Review of a minibinder against an Rrf2 family transcriptional regulator

The surface covered by this binder had two main parts: an extended stretch at the target's C-terminus, and a neighbouring patch of helices and loops rich in charged side chains. The target was an Rrf2 family transcriptional regulator from Spirochaetales, possibly a single domain of it, and the binder was 93 residues long. All structures and binding outcomes here were predicted by computation, and none was measured in an experiment.

Target sequence: MKLSTRSQYGLRIMLNLGLHVDGKPLQLSEIAARERISEKYLGQIIMPLRASGLVNSVRGSHGGYFLSRPAREITVLQVVEAIEGEISIVDTVGDTGTQRGTITEQPASIAATGRVWRKVSDCIRETLGAFTIEDLLDYYSKEAAVFDFSI

Starting binder sequence: GLVIIDEPDYVVAVLNNPSEETLDVMAEALKGLGEKISERIVLKVMRLIRRTRGGDPEEALEELREERARDPKIKRIRLEVFPEQVTLRVTFR

Predicted complex (target, then binder):
Amino acid sequence: MKLSTRSQYGLRIMLNLGLHVDGKPLQLSEIAARERISEKYLGQIIMPLRASGLVNSVRGSHGGYFLSRPAREITVLQVVEAIEGEISIVDTVGDTGTQRGTITEQPASIAATGRVWRKVSDCIRETLGAFTIEDLLDYYSKEAAVFDFSI
Amino acid sequence: GLVIIDEPDYVVAVLNNPSEETLDVMAEALKGLGEKISERIVLKVMRLIRRTRGGDPEEALEELREERARDPKIKRIRLEVFPEQVTLRVTFR
């Protein structure tokens, strides 16, 4: 399984929003320039991030986007699931463990193998949930020389 | 390439694939914003970029810090130097 390009860009958007702490919303045009991707595509990615409450926006000519809460309070899992929906390694419809009245309608082999796929999916979710946007900011600071001067 | 974002209360420059030639282009573009960013600041920024890429930023860092402190219009300068990208954000009062 491979995370979509949309999820990868979603994390990069969140990282950029976390870099800006000067109290001003960040414009998509700045993110587009920094990440070398189109504003139109970024706009499509940021919609589910905003709809899920991870990103707030300010409208108008001086508008833009900012994180809804501190970077340390936003997990990588939350970002990925806002874009992809609930993570599962199988394409089957619905939660395999919640069909209580339909156990006799599934072959035992699907139920048995489903336990493995649920376990793997849970491990993936647990791993992604262990990283925050603040962790990404920490990794980012190791890749560049950053100089920041304020009064 | 070089992208400039020129807003009333801040300026952003993003330079992809920095080289001596493209750094010169960036310097000239920033000088074109002379009413917002003085030539002295531009020169110190460009020196810090070059010295950082050469592994010895300390003197250039102090020079830029001092020059920013002399300019009452500038609230904040943030400079990020990567091997393949340089970004500058200048925020004004």

In the starting model, the binder's third strand paired with the target's C-terminal strand, while its second and third helices lay against target Phe147 and Phe149. The other binder strands covered the patch around target Glu30, Ala33 and Arg34. Each mutant was built on, and compared with, the best design up to that point, called the baseline.

Mutant 1. Three binder mutations came together: tyrosine 10 to lysine and valine 14 to isoleucine in the second strand, and arginine 68 to lysine in the third helix. Tyr10 had hydrogen-bonded to target Gln27, Val14 had rested on target Ala33 and Arg34, and Arg68 had touched target Phe149 and Ile151. The mutant ranked lower and was dropped. Its placement on the target was too uncertain to yield contacts, and no single mutation could be blamed.

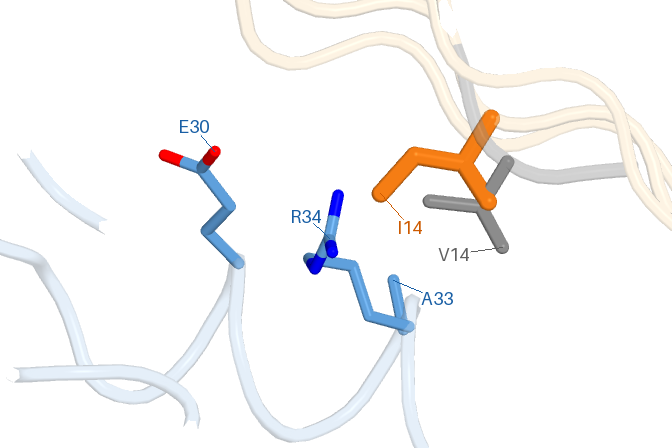
Binder valine 14 to isoleucine beside target Glu30, Ala33 and Arg34, with the old side chain in gray, the new one in orange and target residues in blue. In every panel, a dashed line is a polar contact in that particular model; the text follows the consensus of the predictions, so the two can differ.

Mutant 2. In the binder's second helix, threonine 52 to valine altered a residue that lay against target Phe147. The ranking was essentially unchanged, and the baseline stayed. Valine touched the same ring, while binder Arg78 lost its packing on target Asp148. Threonine and valine have nearly the same shape, so the hydroxyl was probably contributing little.

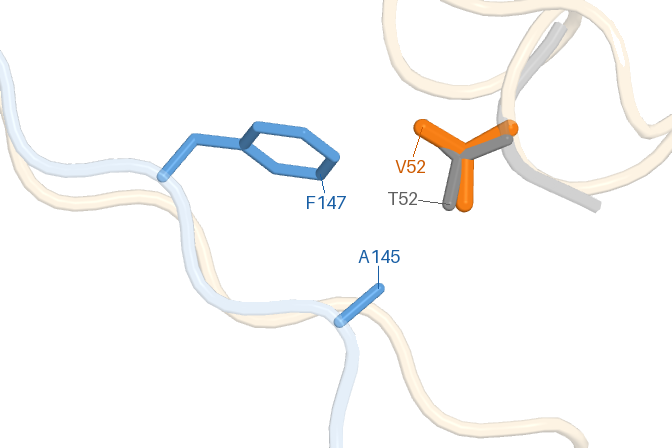
Binder threonine 52 to valine, with target Ala145 and Phe147.

Mutant 3. Glutamine 85 to tyrosine, in the binder's fourth strand, replaced a side chain that hydrogen-bonded to the backbone of target Arg34. The modelled interface deteriorated, so Gln85 was retained. No reliable binding arrangement emerged. A rigid aromatic ring may have been hard to fit where a slim, flexible amide had reached the target backbone.

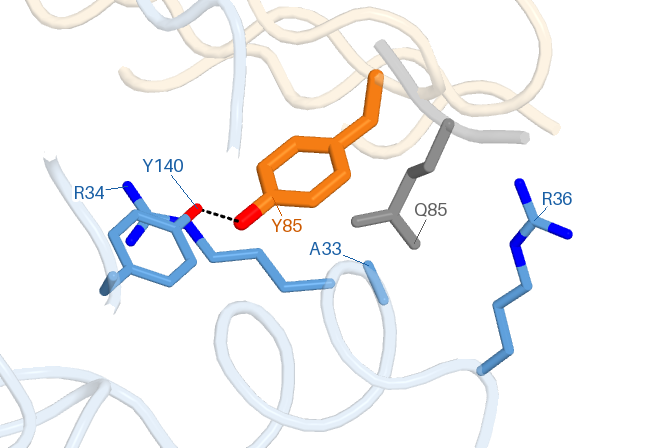
Binder glutamine 85 to tyrosine, with target Ala33, Arg34, Arg36 and Tyr140.

Mutant 4. This combined leucine 61 to tyrosine, in the binder's third helix, with lysine 75 to tyrosine and valine 81 to histidine in its third strand. Leu61 had touched target Phe147 and Phe149, Lys75 had only grazed the target's last residues, and Val81 had shared a backbone hydrogen bond with target Ala145. The mutant ranked about level with the baseline and was not kept. Tyr61 and His81 preserved the old contacts, and Tyr75 formed a backbone hydrogen bond with target Ile151. Binder Leu48 reached target Phe149, while binder Arg78 stopped packing on target Asp148. Small gains and losses may have cancelled.

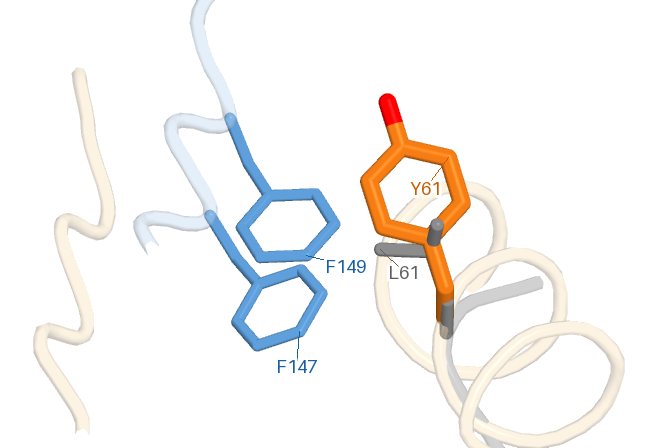
Binder leucine 61 to tyrosine, with target Phe147 and Phe149.

Mutant 5. Glutamate 58 to threonine fell in the binder's third helix, at a position with no persistent target contact. The modelled interface neither improved nor deteriorated, leaving the baseline in place. Threonine also stayed clear of the target, which probably explained the indifference.

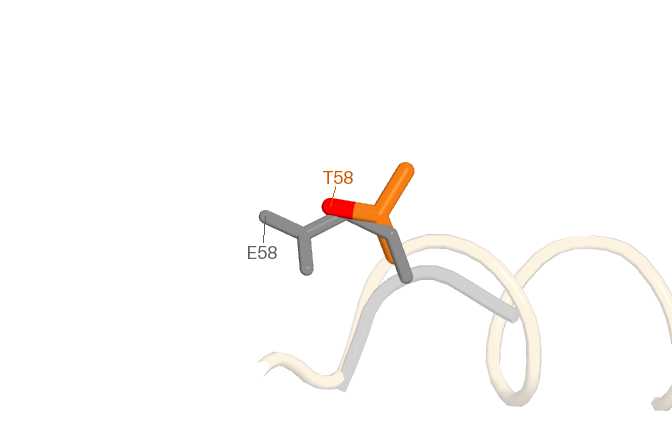
Binder glutamate 58 to threonine, with no target residue near enough to be drawn.

Mutant 6. The binder received threonine 52 to valine, leucine 61 to alanine and, in the third strand, phenylalanine 82 to threonine. Thr52 had contacted target Phe147, Leu61 both target Phe147 and Phe149, and Phe82 target Tyr140, Glu143 and Ala144. The ranking barely moved, and the set was not adopted. Val52 now touched both target phenylalanines, Ala61 only Phe149, and Thr82 target Val146. Binder Leu48 switched from target Phe147 to Phe149, and binder Leu64 from target Phe149 to Ile151. This suggested a hydrophobic surface that could repack around smaller side chains.

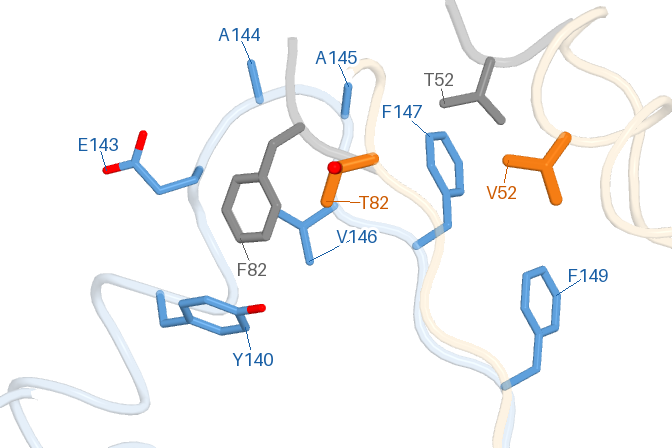
Binder phenylalanine 82 to threonine and threonine 52 to valine, with target residues including Tyr140, Ala144, Val146, Phe147 and Phe149.

Mutant 7. Tyrosine 10 to glycine removed the second-strand binder side chain that hydrogen-bonded to target Gln27. This design ranked lower and was set aside, with no dependable placement on the target. Losing the hydrogen bond may have mattered, and glycine also tends to destabilize strands. Mutant 1 had lost the same tyrosine, which fitted a role for it without proving one.

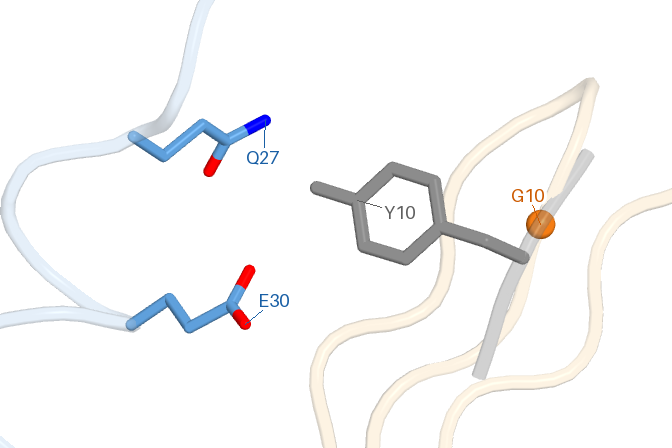
Binder tyrosine 10 to glycine, with target Gln27 and Glu30.

Mutant 8. In the binder's fourth strand, threonine 87 to tyrosine changed a residue that lay against target Arg34 and hydrogen-bonded to it. The modelled interface improved, and this became the baseline. Tyr87 packed against both target Glu30 and Arg34, and its hydrogen bond went to Glu30. The ring probably covered the nonpolar stems of these charged residues better while offering a hydroxyl to the carboxylate. Elsewhere, binder Thr91 met target Asp22, and binder Pro8 left target His62.

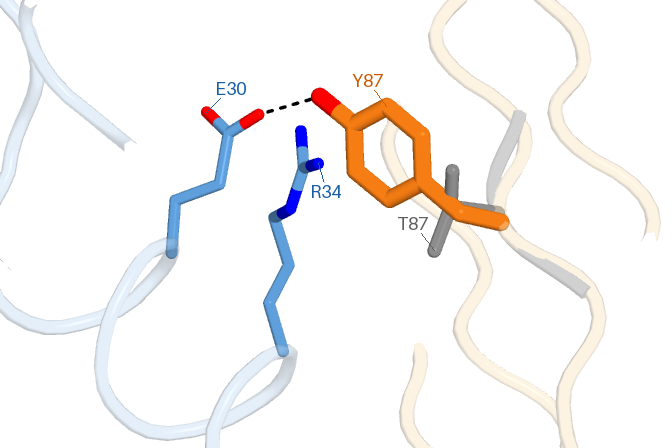
Binder threonine 87 to tyrosine, with target Glu30 and Arg34.

Mutant 9. Glutamine 85 to arginine revisited the binder residue that hydrogen-bonded to the backbone of target Arg34. The mutant ranked below the new baseline and was discarded. Arginine kept that bond, so the contacts alone did not explain the result. Positive charge near target Arg34 and Arg36 may have been unfavorable, and given mutant 3, limited room was another possibility.

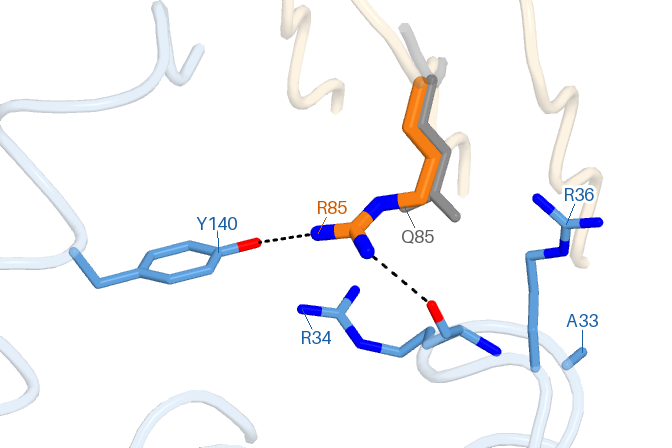
Binder glutamine 85 to arginine, with target Ala33, Arg34, Arg36 and Tyr140.

Mutant 10. Glutamate 80 to tyrosine lay in the binder's third strand. Glu80 had formed a salt bridge with target Arg34, hydrogen-bonded to target Tyr140, and packed against target Tyr140 and Val146. With this change the modelled interface deteriorated, and the glutamate stayed. Tyr80 gave up those interactions and leaned on target Asp148, and new packing by binder Pro8, Arg78 and Leu79 did not compensate. The carboxylate had probably helped by tying together both parts of the target surface.

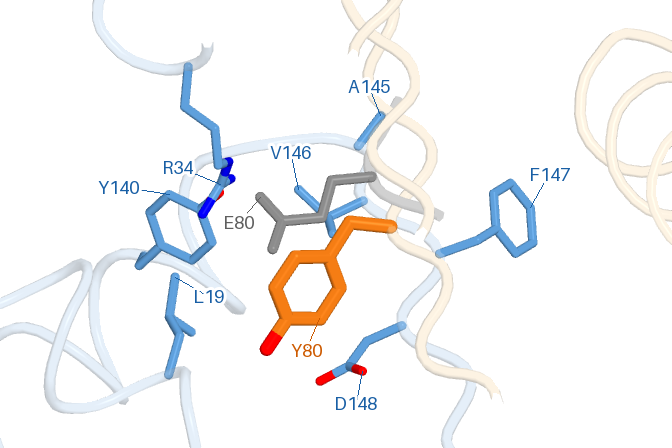
Binder glutamate 80 to tyrosine, with target residues including Arg34, Tyr140, Val146 and Asp148.

Mutant 11. Proline 57 to alanine, in the binder's third helix, concerned a residue that only brushed target Phe147. No real difference in rank followed, and the baseline was kept. Alanine was just as marginal a contact, although binder Pro8 returned to target His62. The position seemed too peripheral for this exchange to matter.

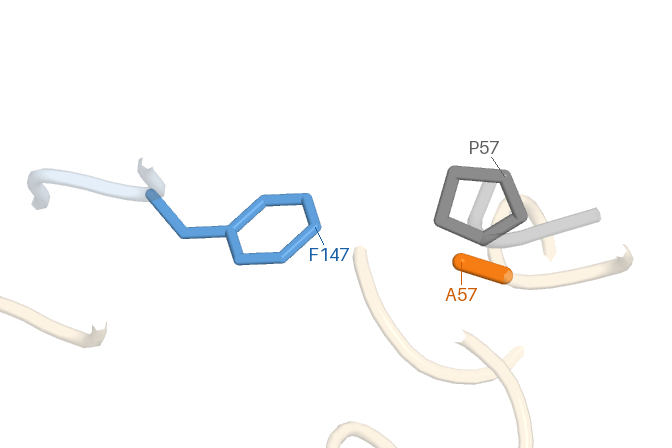
Binder proline 57 to alanine, with target Phe147.

Mutant 12. Valine 81 to phenylalanine changed the third-strand binder residue whose backbone paired with target Ala145. The result ranked lower, and Val81 remained. Phe81 packed against target Phe147 and Phe149, but its backbone now bonded to target Val146 and Phe147 instead. The large hydrophobic ring may have won its packing by distorting the strand pairing. The smaller, more polar histidine in mutant 4 had left the original bond intact, though in the company of other mutations.

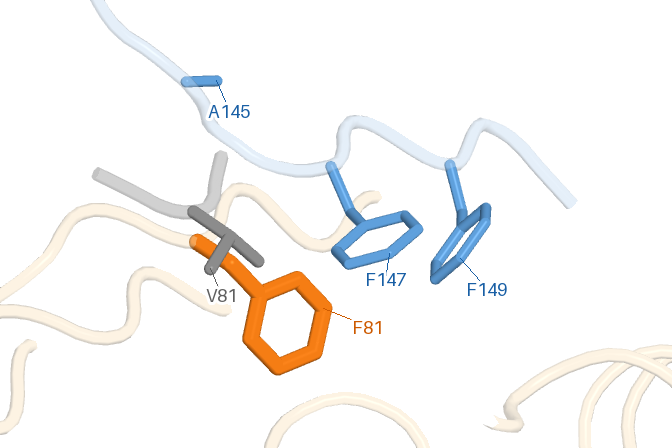
Binder valine 81 to phenylalanine, with target Ala145, Phe147 and Phe149.

Mutant 13. At the binder's C-terminus came arginine 93 to isoleucine. Arg93 had touched target Ile151 in the starting design but had no stable contact in the current baseline. This mutant ranked higher and was carried forward. Ile93 packed against target Ile151, while binder Thr91 lost contact with target Asp22. A branched hydrophobic side chain was probably a better partner for the target's terminal isoleucine than a mobile, charged one.

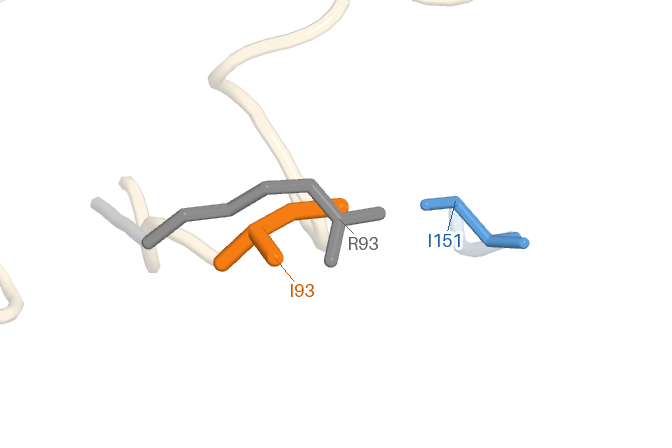
Binder arginine 93 to isoleucine, with target Ile151.

Mutant 14. Leucine 61 to alanine, now on its own, shortened the binder side chain touching target Phe147 and Phe149. The ranking held steady, and Leu61 stayed in the baseline. Alanine reached only target Phe147, and binder Ile77 also stopped packing on target Phe149. Among other shifts, binder Arg76 gained a salt bridge with target Asp22, and binder Lys75 met target Ile151. As in mutant 6, adjustments elsewhere may have absorbed the loss.

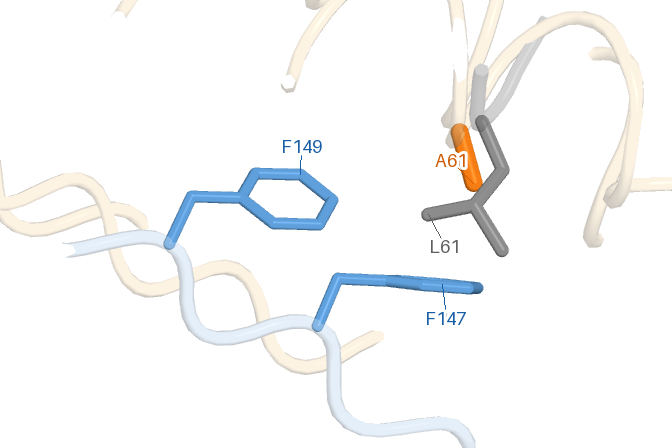
Binder leucine 61 to alanine, with target Phe147 and Phe149.

Mutant 15. Arginine 68 to phenylalanine replaced a third-helix binder residue resting on target Phe149. The modelled interface was about as good as before, so the baseline did not change. Phe68 touched target Ser150 as well as Phe149. The aromatic ring apparently offered little beyond what the long arginine side chain had supplied.

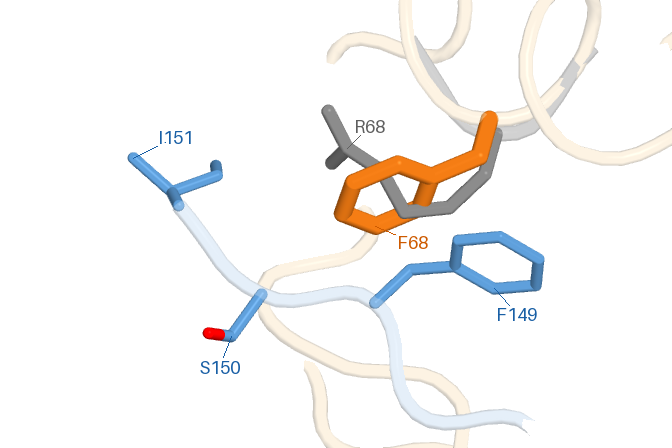
Binder arginine 68 to phenylalanine, with target Phe149, Ser150 and Ile151.

Mutant 16. Glutamate 35 to aspartate, in the binder's first helix, was combined with arginine 68 to phenylalanine and phenylalanine 82 to threonine. Glu35 had no lasting target contact, Arg68 lay on target Phe149, and Phe82 on target Tyr140 and Ala144. The combination ranked higher and became the baseline. Asp35 remained away from the target, Phe68 touched target Phe149 and Ser150, and Thr82 kept only target Ala144. Some contacts with target His20, Lys24 and Gln27 disappeared, and the contacts did not account for the gain. Phe68 had been neutral alone, Thr82 had appeared in a neutral combination, and Asp35 was never tested separately, so none could be given the credit.

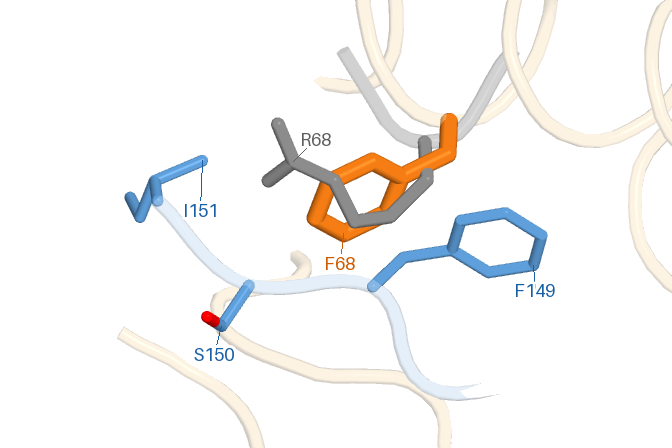
Binder arginine 68 to phenylalanine in mutant 16, with target Phe149, Ser150 and Ile151.

Mutant 16 was the best design overall. It ranked far higher than the starting binder, had a confidently predicted interface, and differed from the start by Asp35, Phe68, Thr82, Tyr87 and Ile93.

Final binder sequence: GLVIIDEPDYVVAVLNNPSEETLDVMAEALKGLGDKISERIVLKVMRLIRRTRGGDPEEALEELREEFARDPKIKRIRLEVTPEQVYLRVTFI

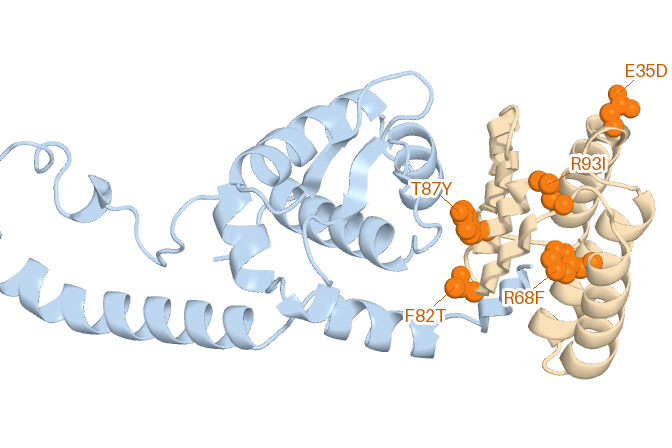
The whole final complex, with the target in pale blue, the binder in pale orange and the side chains that differ from the start as orange spheres.

Taken together, the predictions favored a binder whose third strand paired with the target's C-terminus, through backbone hydrogen bonds from binder Val81, Leu79, Ile77 and Lys75 to target Ala145, Phe147, Phe149 and Ile151. Target Phe147 and Phe149 sat against a largely nonpolar surface that tolerated several changes at binder positions 52, 61 and 68. Beside target Ile151, a hydrophobic residue such as isoleucine was preferred at binder position 93.

The charged patch was more selective. The models favored glutamate at binder position 80 for target Arg34 and Tyr140, glutamine at 85 for the target's Arg34 backbone, tyrosine at 87 across target Glu30 and Arg34, and tyrosine at 10 beside target Gln27. Binder Arg76, Arg78 and Arg89 complemented target Asp22, Glu30 and Asp148, although they were never mutated. The predictions argued against glycine at binder position 10, tyrosine at 80, phenylalanine at 81, and tyrosine or arginine at 85.